Student: The target is thioredoxin from Bacillales.

Target sequence: MQEYVELTELLTDIEGHPLSLLFIKTANCGVCDVTYVRTVELLKQYPQVKSMVASMEKMPNLSGEFLVFTAPAILLFMDGKEVFRQARFVSFDKLENVLKLTVDAT

Starting minibinder sequence: DKIVPMFLRIFEAKGYGKYFIAISDDPKATPDNEDLAERFDDKKDMERIAKLFLKVVEDESLTKNQKLLKFLKFRKNN

Modelled complex:
Amino acid sequence: MQEYVELTELLTDIEGHPLSLLFIKTANCGVCDVTYVRTVELLKQYPQVKSMVASMEKMPNLSGEFLVFTAPAILLFMDGKEVFRQARFVSFDKLENVLKLTVDAT
Amino acid sequence: DKIVPMFLRIFEAKGYGKYFIAISDDPKATPDNEDLAERFDDKKDMERIAKLFLKVVEDESLTKNQKLLKFLKFRKNN
């Protein structure tokens, strides 16, 4: 995944891609690390999805922009519009289902 | 994939000027655990979209994924 540290660059790239996924993490978070690896593995089946990662401590304004206050979090965007989110306890069944549906919708 | 009752919920994040439409088969789900959730900056835009999708949510001839796909296709084109 491409890492972002500036909100403006992140927002520009979300709007610039038909499908994008934002993974939000914190430092020293074992659940984030496990969830990240699983997300990367899943996204191998979805090369059309722009994958992005941001750290809450490296980008403090991230939380207020996306209303994400716990990590890990996964947000999915279609043409720059947020259409799906999971936070804290990520459901990969729901994530994979929505990924398939967004591909079907494009 | 089954025909199940689906729920459309609206959340306002007071103090942030943001709104959510959330769609799920769980009437007690939060935006962080819905089947779909869209974040809006404009209340009137959120309300317009919510009214359009209530008809889809209430359609008892559609499966869960058929309802979710209709929402995504509409938002792609609008």

All structures and binding outcomes here are predicted, not measured. What does the binder change L68K do?

Tutor: It is predicted to be harmful. L68, in the binder's second helix, rests against L101 in a target helix. Lysine keeps that contact and adds a hydrogen bond to target N97, but binder N65 loses touch with L101. The new bond probably does not repay the cost of putting a charge beside a nonpolar residue. The starting sequence remains the working design.

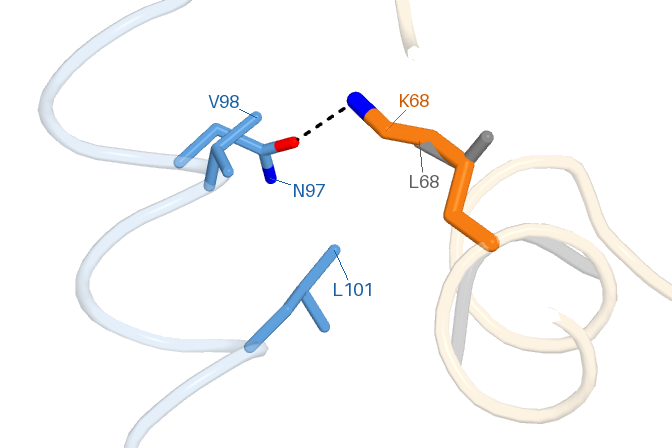
L68K near target N97, V98 and L101, with the old side chain gray, the new one orange and target residues blue. Only one of the repeated predictions is pictured each time, with dashes for its possible hydrogen bonds; the discussion ignores those that don't recur across predictions.

Student: What about L68Y at the same position?

Tutor: Predicted affinity decreases. Tyrosine still meets target L101, but binder L69 no longer does, and the backbone of binder N33 loses its hydrogen bond to target K94. Binder D35 gains a salt bridge with K94 instead. The larger ring may unsettle its neighbours, and leucine stays.

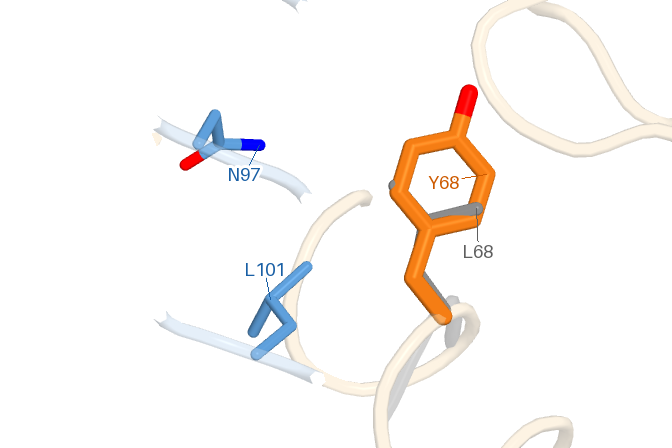
L68Y beside target N97 and L101.

Student: How does E38F fare?

Tutor: This mutant is expected to be a much stronger binder. In the binder's third strand, glutamate lies against target E82, another acid. Phenylalanine contacts target V83 instead, and the backbone of binder R75 gains a hydrogen bond to target K81. Trading an acidic pairing for a hydrophobic contact plausibly explains the gain. E38F becomes the working design.

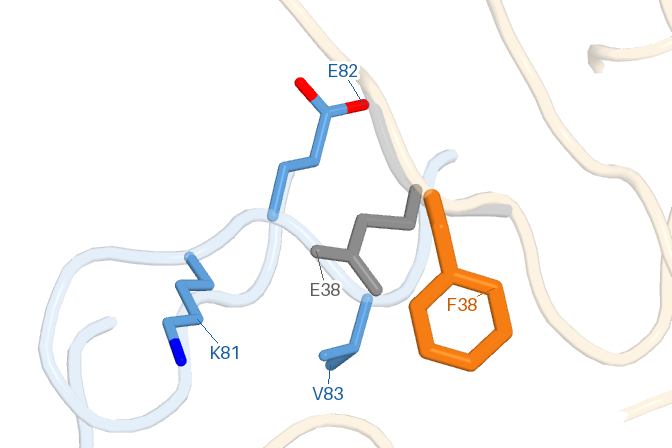
E38F with target K81, E82 and V83.

Student: And if that position changes again, with F38R?

Tutor: Predicted affinity decreases sharply. Arginine still reaches target V83, but brings a positive charge close to target K81. Binder L69 also loses target L101, and binder K76 loses target M78. With both an acid and a base doing poorly, this site appears to favor a nonpolar side chain. F38 is kept.

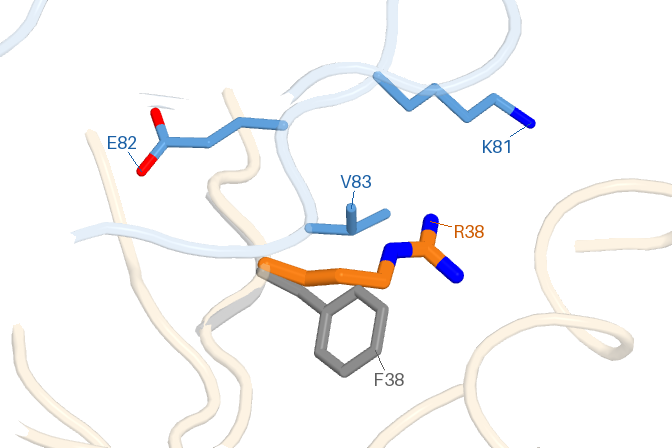
F38R with target K81, E82 and V83.

Student: What happens with N78A?

Tutor: It is predicted to be harmless, with no gain either. The binder's terminal residue only grazes target K81, whether asparagine or alanine, so there seems little to win or lose. The change is not carried forward.

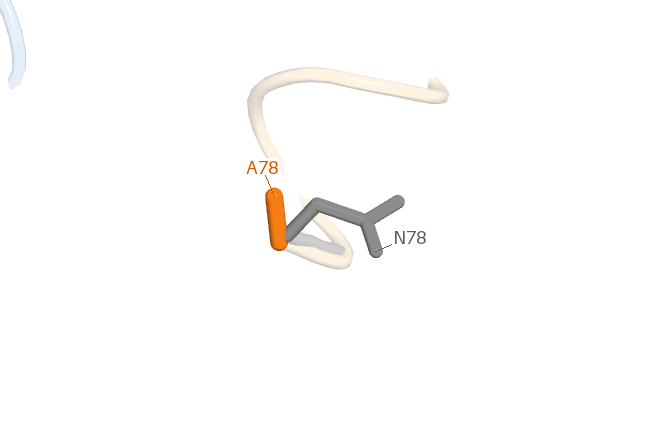
N78A, with no target residue close enough to be drawn.

Student: What does D32S do?

Tutor: Predicted affinity is about the same. In the working design, this binder loop residue touches target A87, and so does serine. That contact apparently needs no charge. D32 stays.

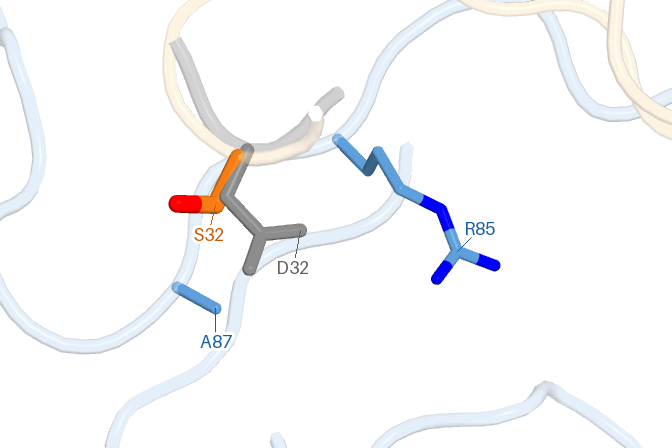
D32S near target R85 and A87.

Student: How about Y16V?

Tutor: The mutant is level with the working design by the score. Tyrosine, in a binder loop, spans target L67 and F69, whereas the smaller valine reaches only L67. The aromatic contact with F69 therefore looks dispensable, though Y16 is retained.

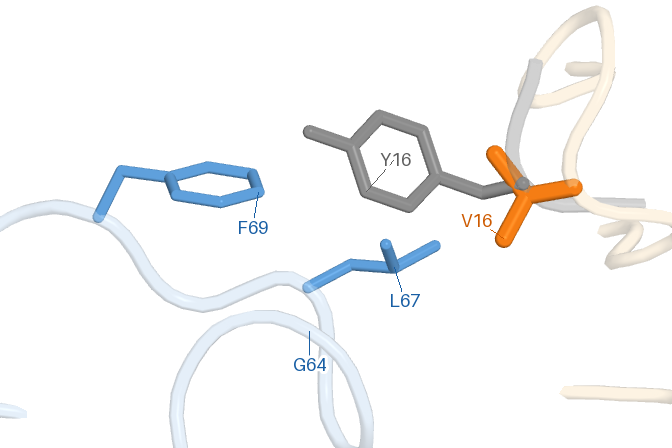
Y16V with target G64, L67 and F69.

Student: And K18N?

Tutor: It is predicted to bind about as tightly. Either residue, in the binder's second strand, leans on target L67. Nearby, binder R39 gives up its salt bridge with target E82 while gaining contact with L67 and a hydrogen bond to the backbone of target E65. These shifts may cancel out, and the working design stands.

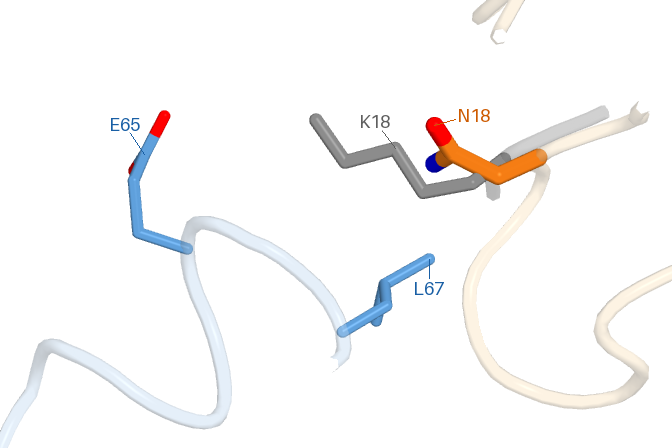
K18N beside target E65 and L67.

Student: What comes of K76R?

Tutor: Predicted affinity holds steady. Lysine, in the binder's second helix, touches target M78 and forms a salt bridge with target D79. Arginine does both, and also reaches target T106 and hydrogen bonds to the backbone of target A105. Those additions at the target's chain end bring no evident benefit, so K76 remains.

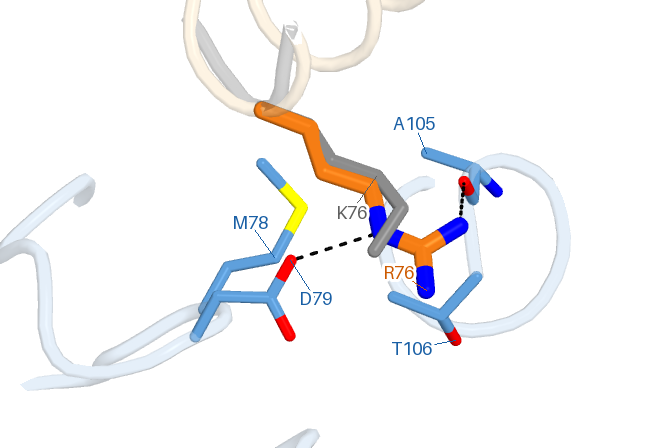
K76R with target M78, D79, A105 and T106.

Student: How does L36Y compare?

Tutor: It is predicted to bind far more weakly. Both side chains contact target V98 from the binder's third strand. With tyrosine, however, binder A37 loses its backbone hydrogen bond with target V83, binder E34 loses its bond to target Q86, and binder L69 parts from target L101. The bulky ring probably pries the paired binder and target strands apart. Leucine is kept.

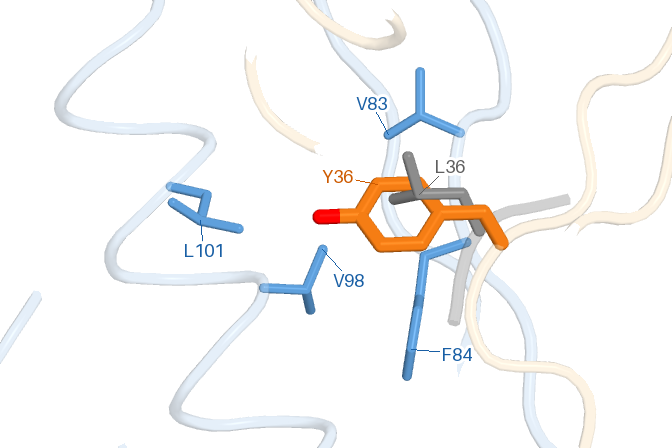
L36Y among target V83, F84, V98 and L101.

Student: What is the effect of E34A?

Tutor: It is predicted to be helpful. This binder loop residue hydrogen bonds to target Q86 through its backbone, so alanine preserves the bond. Binder A13 now touches target L67 and binder R39 bonds to the backbone of target E65, while binder L36 loses target V98. A small side chain may let the loop settle better, though its own contacts do not show why. The working design is now E34A/E38F.

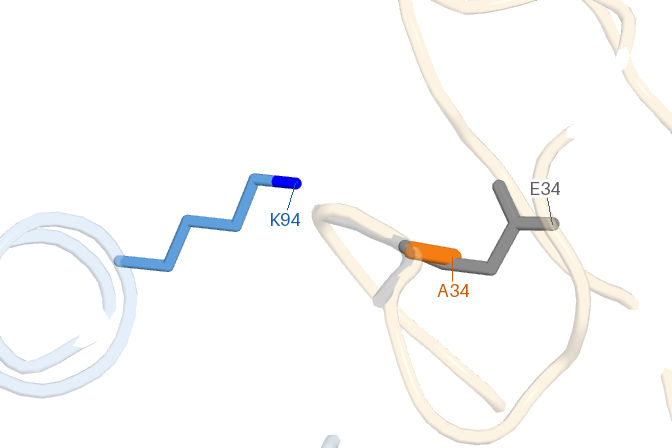
E34A near target K94.

Student: What about L72K?

Tutor: That mutant is far inferior by the score. From the binder's second helix, leucine nestles among target M78, V83, L101 and T102. Lysine hydrogen bonds to T102 and the backbone of target V98, but abandons M78, V83 and L101. A charged group seems a poor substitute in this largely hydrophobic pocket, so L72 stays.

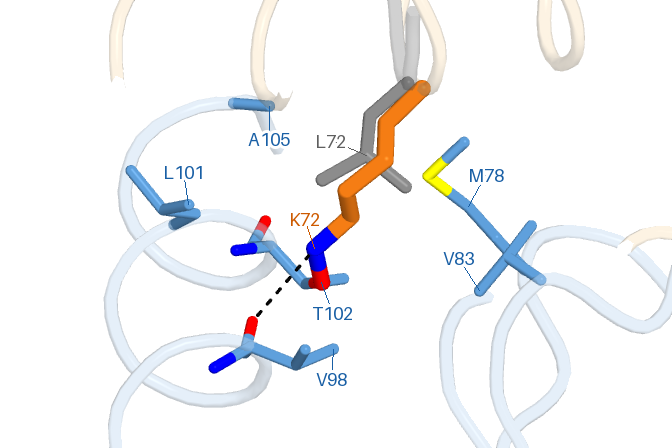
L72K among target M78, V83, V98, L101, T102 and A105.

Student: How does F20Q do?

Tutor: The change is predicted to be harmless. Phenylalanine, in the binder's second strand, lies against target L67 and R85. Glutamine keeps only L67, which binder R39 now touches too. The ring appears unnecessary for binding, but the working design keeps it.

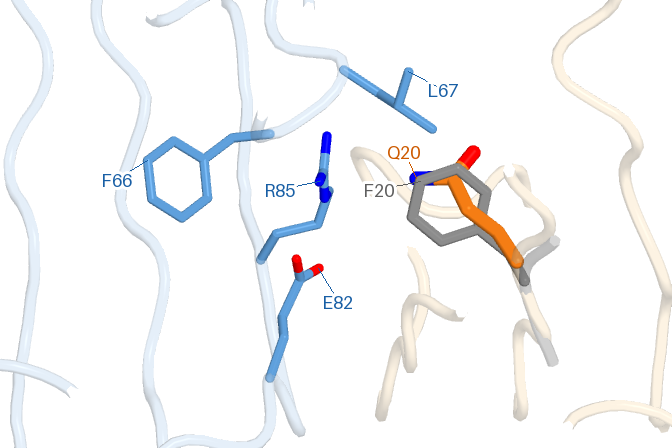
F20Q with target F66, L67, E82 and R85.

Student: And L69A?

Tutor: Predicted affinity hardly moves. Leucine, in the binder's second helix, contacts target L101, D104 and A105, while alanine just brushes L101. Binder N65 and K73 also lose contacts with that target helix. The contacts do not explain why this costs so little. L69 is retained.

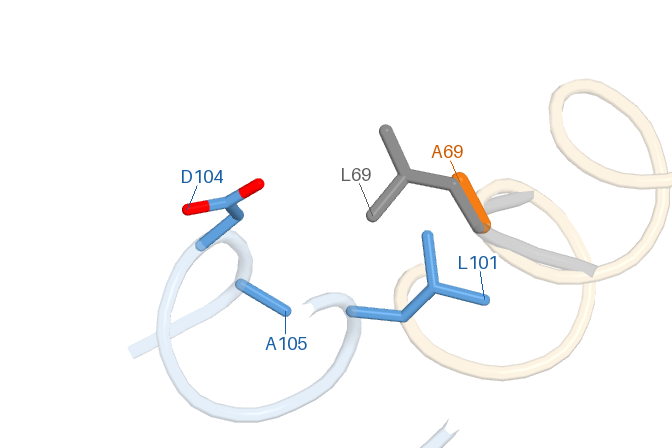
L69A beside target L101, D104 and A105.

Student: What does R39V do?

Tutor: It is expected to be an about equally strong binder. Arginine, in the binder's third strand, forms a salt bridge with target E82, touches target F66 and bonds to the backbone of target E65, but it also sits near the positive target R85. Valine keeps only a contact with E82. Relief from repulsion may offset the lost attractions. The change is not adopted.

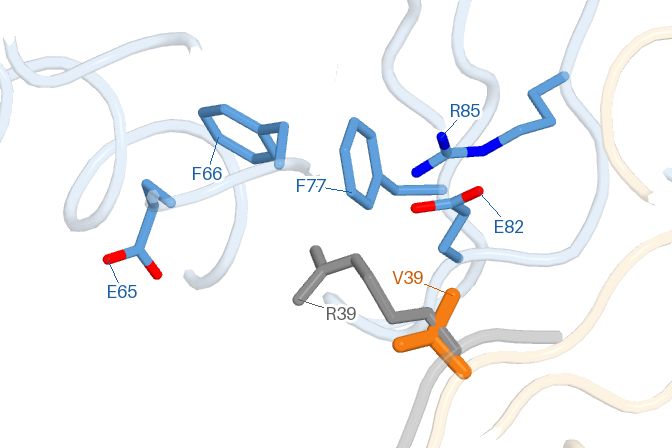
R39V with target E65, F66, F77, E82 and R85.

Student: How does D32S behave now that the binder carries A34?

Tutor: Again it is predicted to be neutral. Here aspartate has a salt bridge with target R85 and both touches target A87 and shares a backbone hydrogen bond with it. Serine retains just the backbone bond, suggesting that the salt bridge adds little. The working design is unchanged.

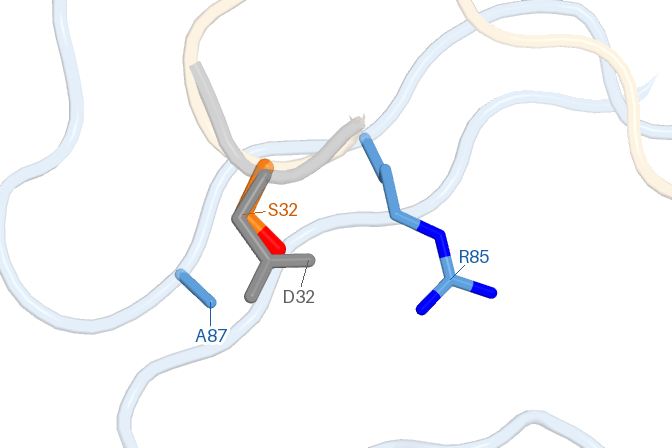
D32S beside target R85 and A87.

Student: What happens with A34Y?

Tutor: The mutant is expected to be a weaker binder. Its backbone bond to target Q86 survives, but binder D32 loses its salt bridge with target R85 and its backbone bond with target A87, and binder A13 leaves target L67. Since alanine outperforms both glutamate and tyrosine, this loop probably prefers a small residue here. A34 stays.

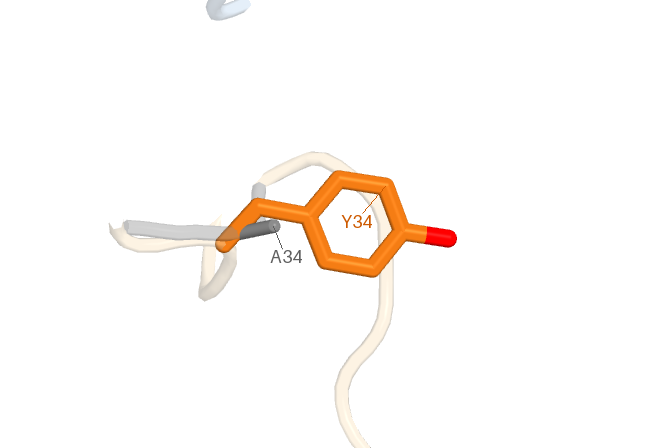
A34Y, with no target residue close enough to be drawn.

Student: How about L68V?

Tutor: It is predicted to be harmless. Valine maintains the contact with target L101, although binder L72 loses target M78. Set beside lysine and tyrosine, this suggests that the position suits a modestly sized aliphatic side chain. With nothing gained, L68 remains.

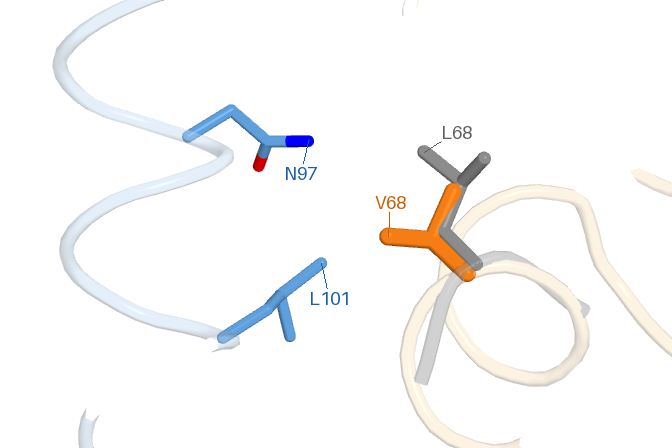
L68V beside target N97 and L101.

Student: And A37T?

Tutor: Predicted affinity is essentially unchanged. Either residue pairs the binder's third strand with target V83 and F84 through backbone hydrogen bonds, which likely explains the tolerance. Threonine adds a contact with target R85, while binder A13 and Y16 lose target L67 and G64, respectively. Alanine is kept.

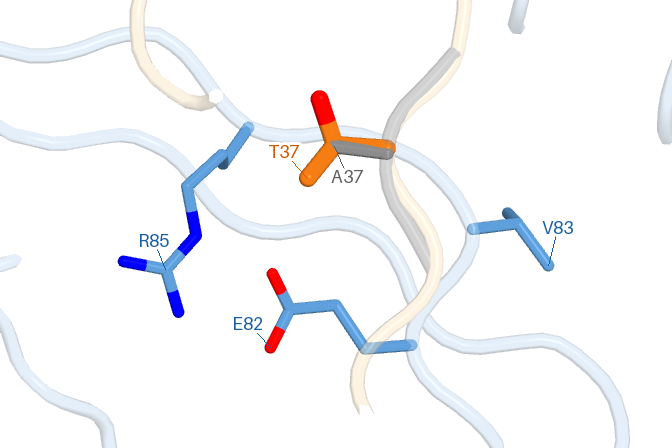
A37T with target E82, V83 and R85.

Student: Which design is best overall?

Tutor: E34A/E38F, which is predicted to bind far more tightly than the starting design.

Its sequence: DKIVPMFLRIFEAKGYGKYFIAISDDPKATPDNADLAFRFDDKKDMERIAKLFLKVVEDESLTKNQKLLKFLKFRKNN

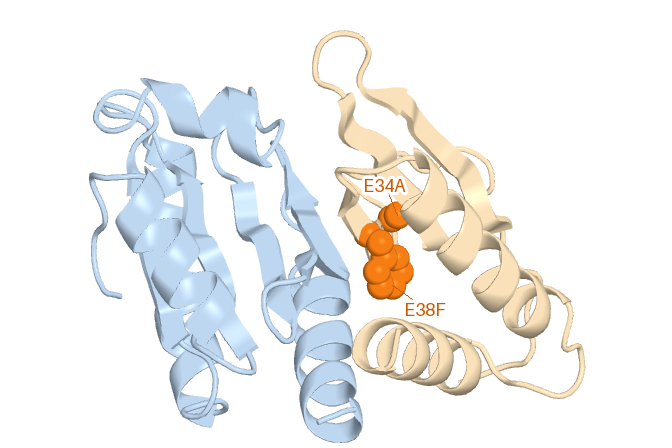
The whole final complex, with the target pale blue, the binder pale orange and the changed side chains, A34 and F38, as orange spheres.

Student: What does this target want from a binder?

Tutor: The predictions favor a binder strand paired through its backbone with target V83 and F84, supported by hydrophobic side chains. On the binder, that means phenylalanine at 38 against target V83, leucine at 72 in the pocket of target M78, V83, L101 and T102, and leucine or valine at 68 against target L101. A small alanine is preferred at binder position 34. Binder positions 16, 18, 20, 32, 37, 39, 69, 76 and 78 each tolerate the single replacement tried.

The predictions disfavor a charge at binder position 38, lysine at 68 or 72 even when it adds hydrogen bonds, and bulky tyrosine at 34, 36 or 68, where it appears to disturb backbone hydrogen bonds to the target.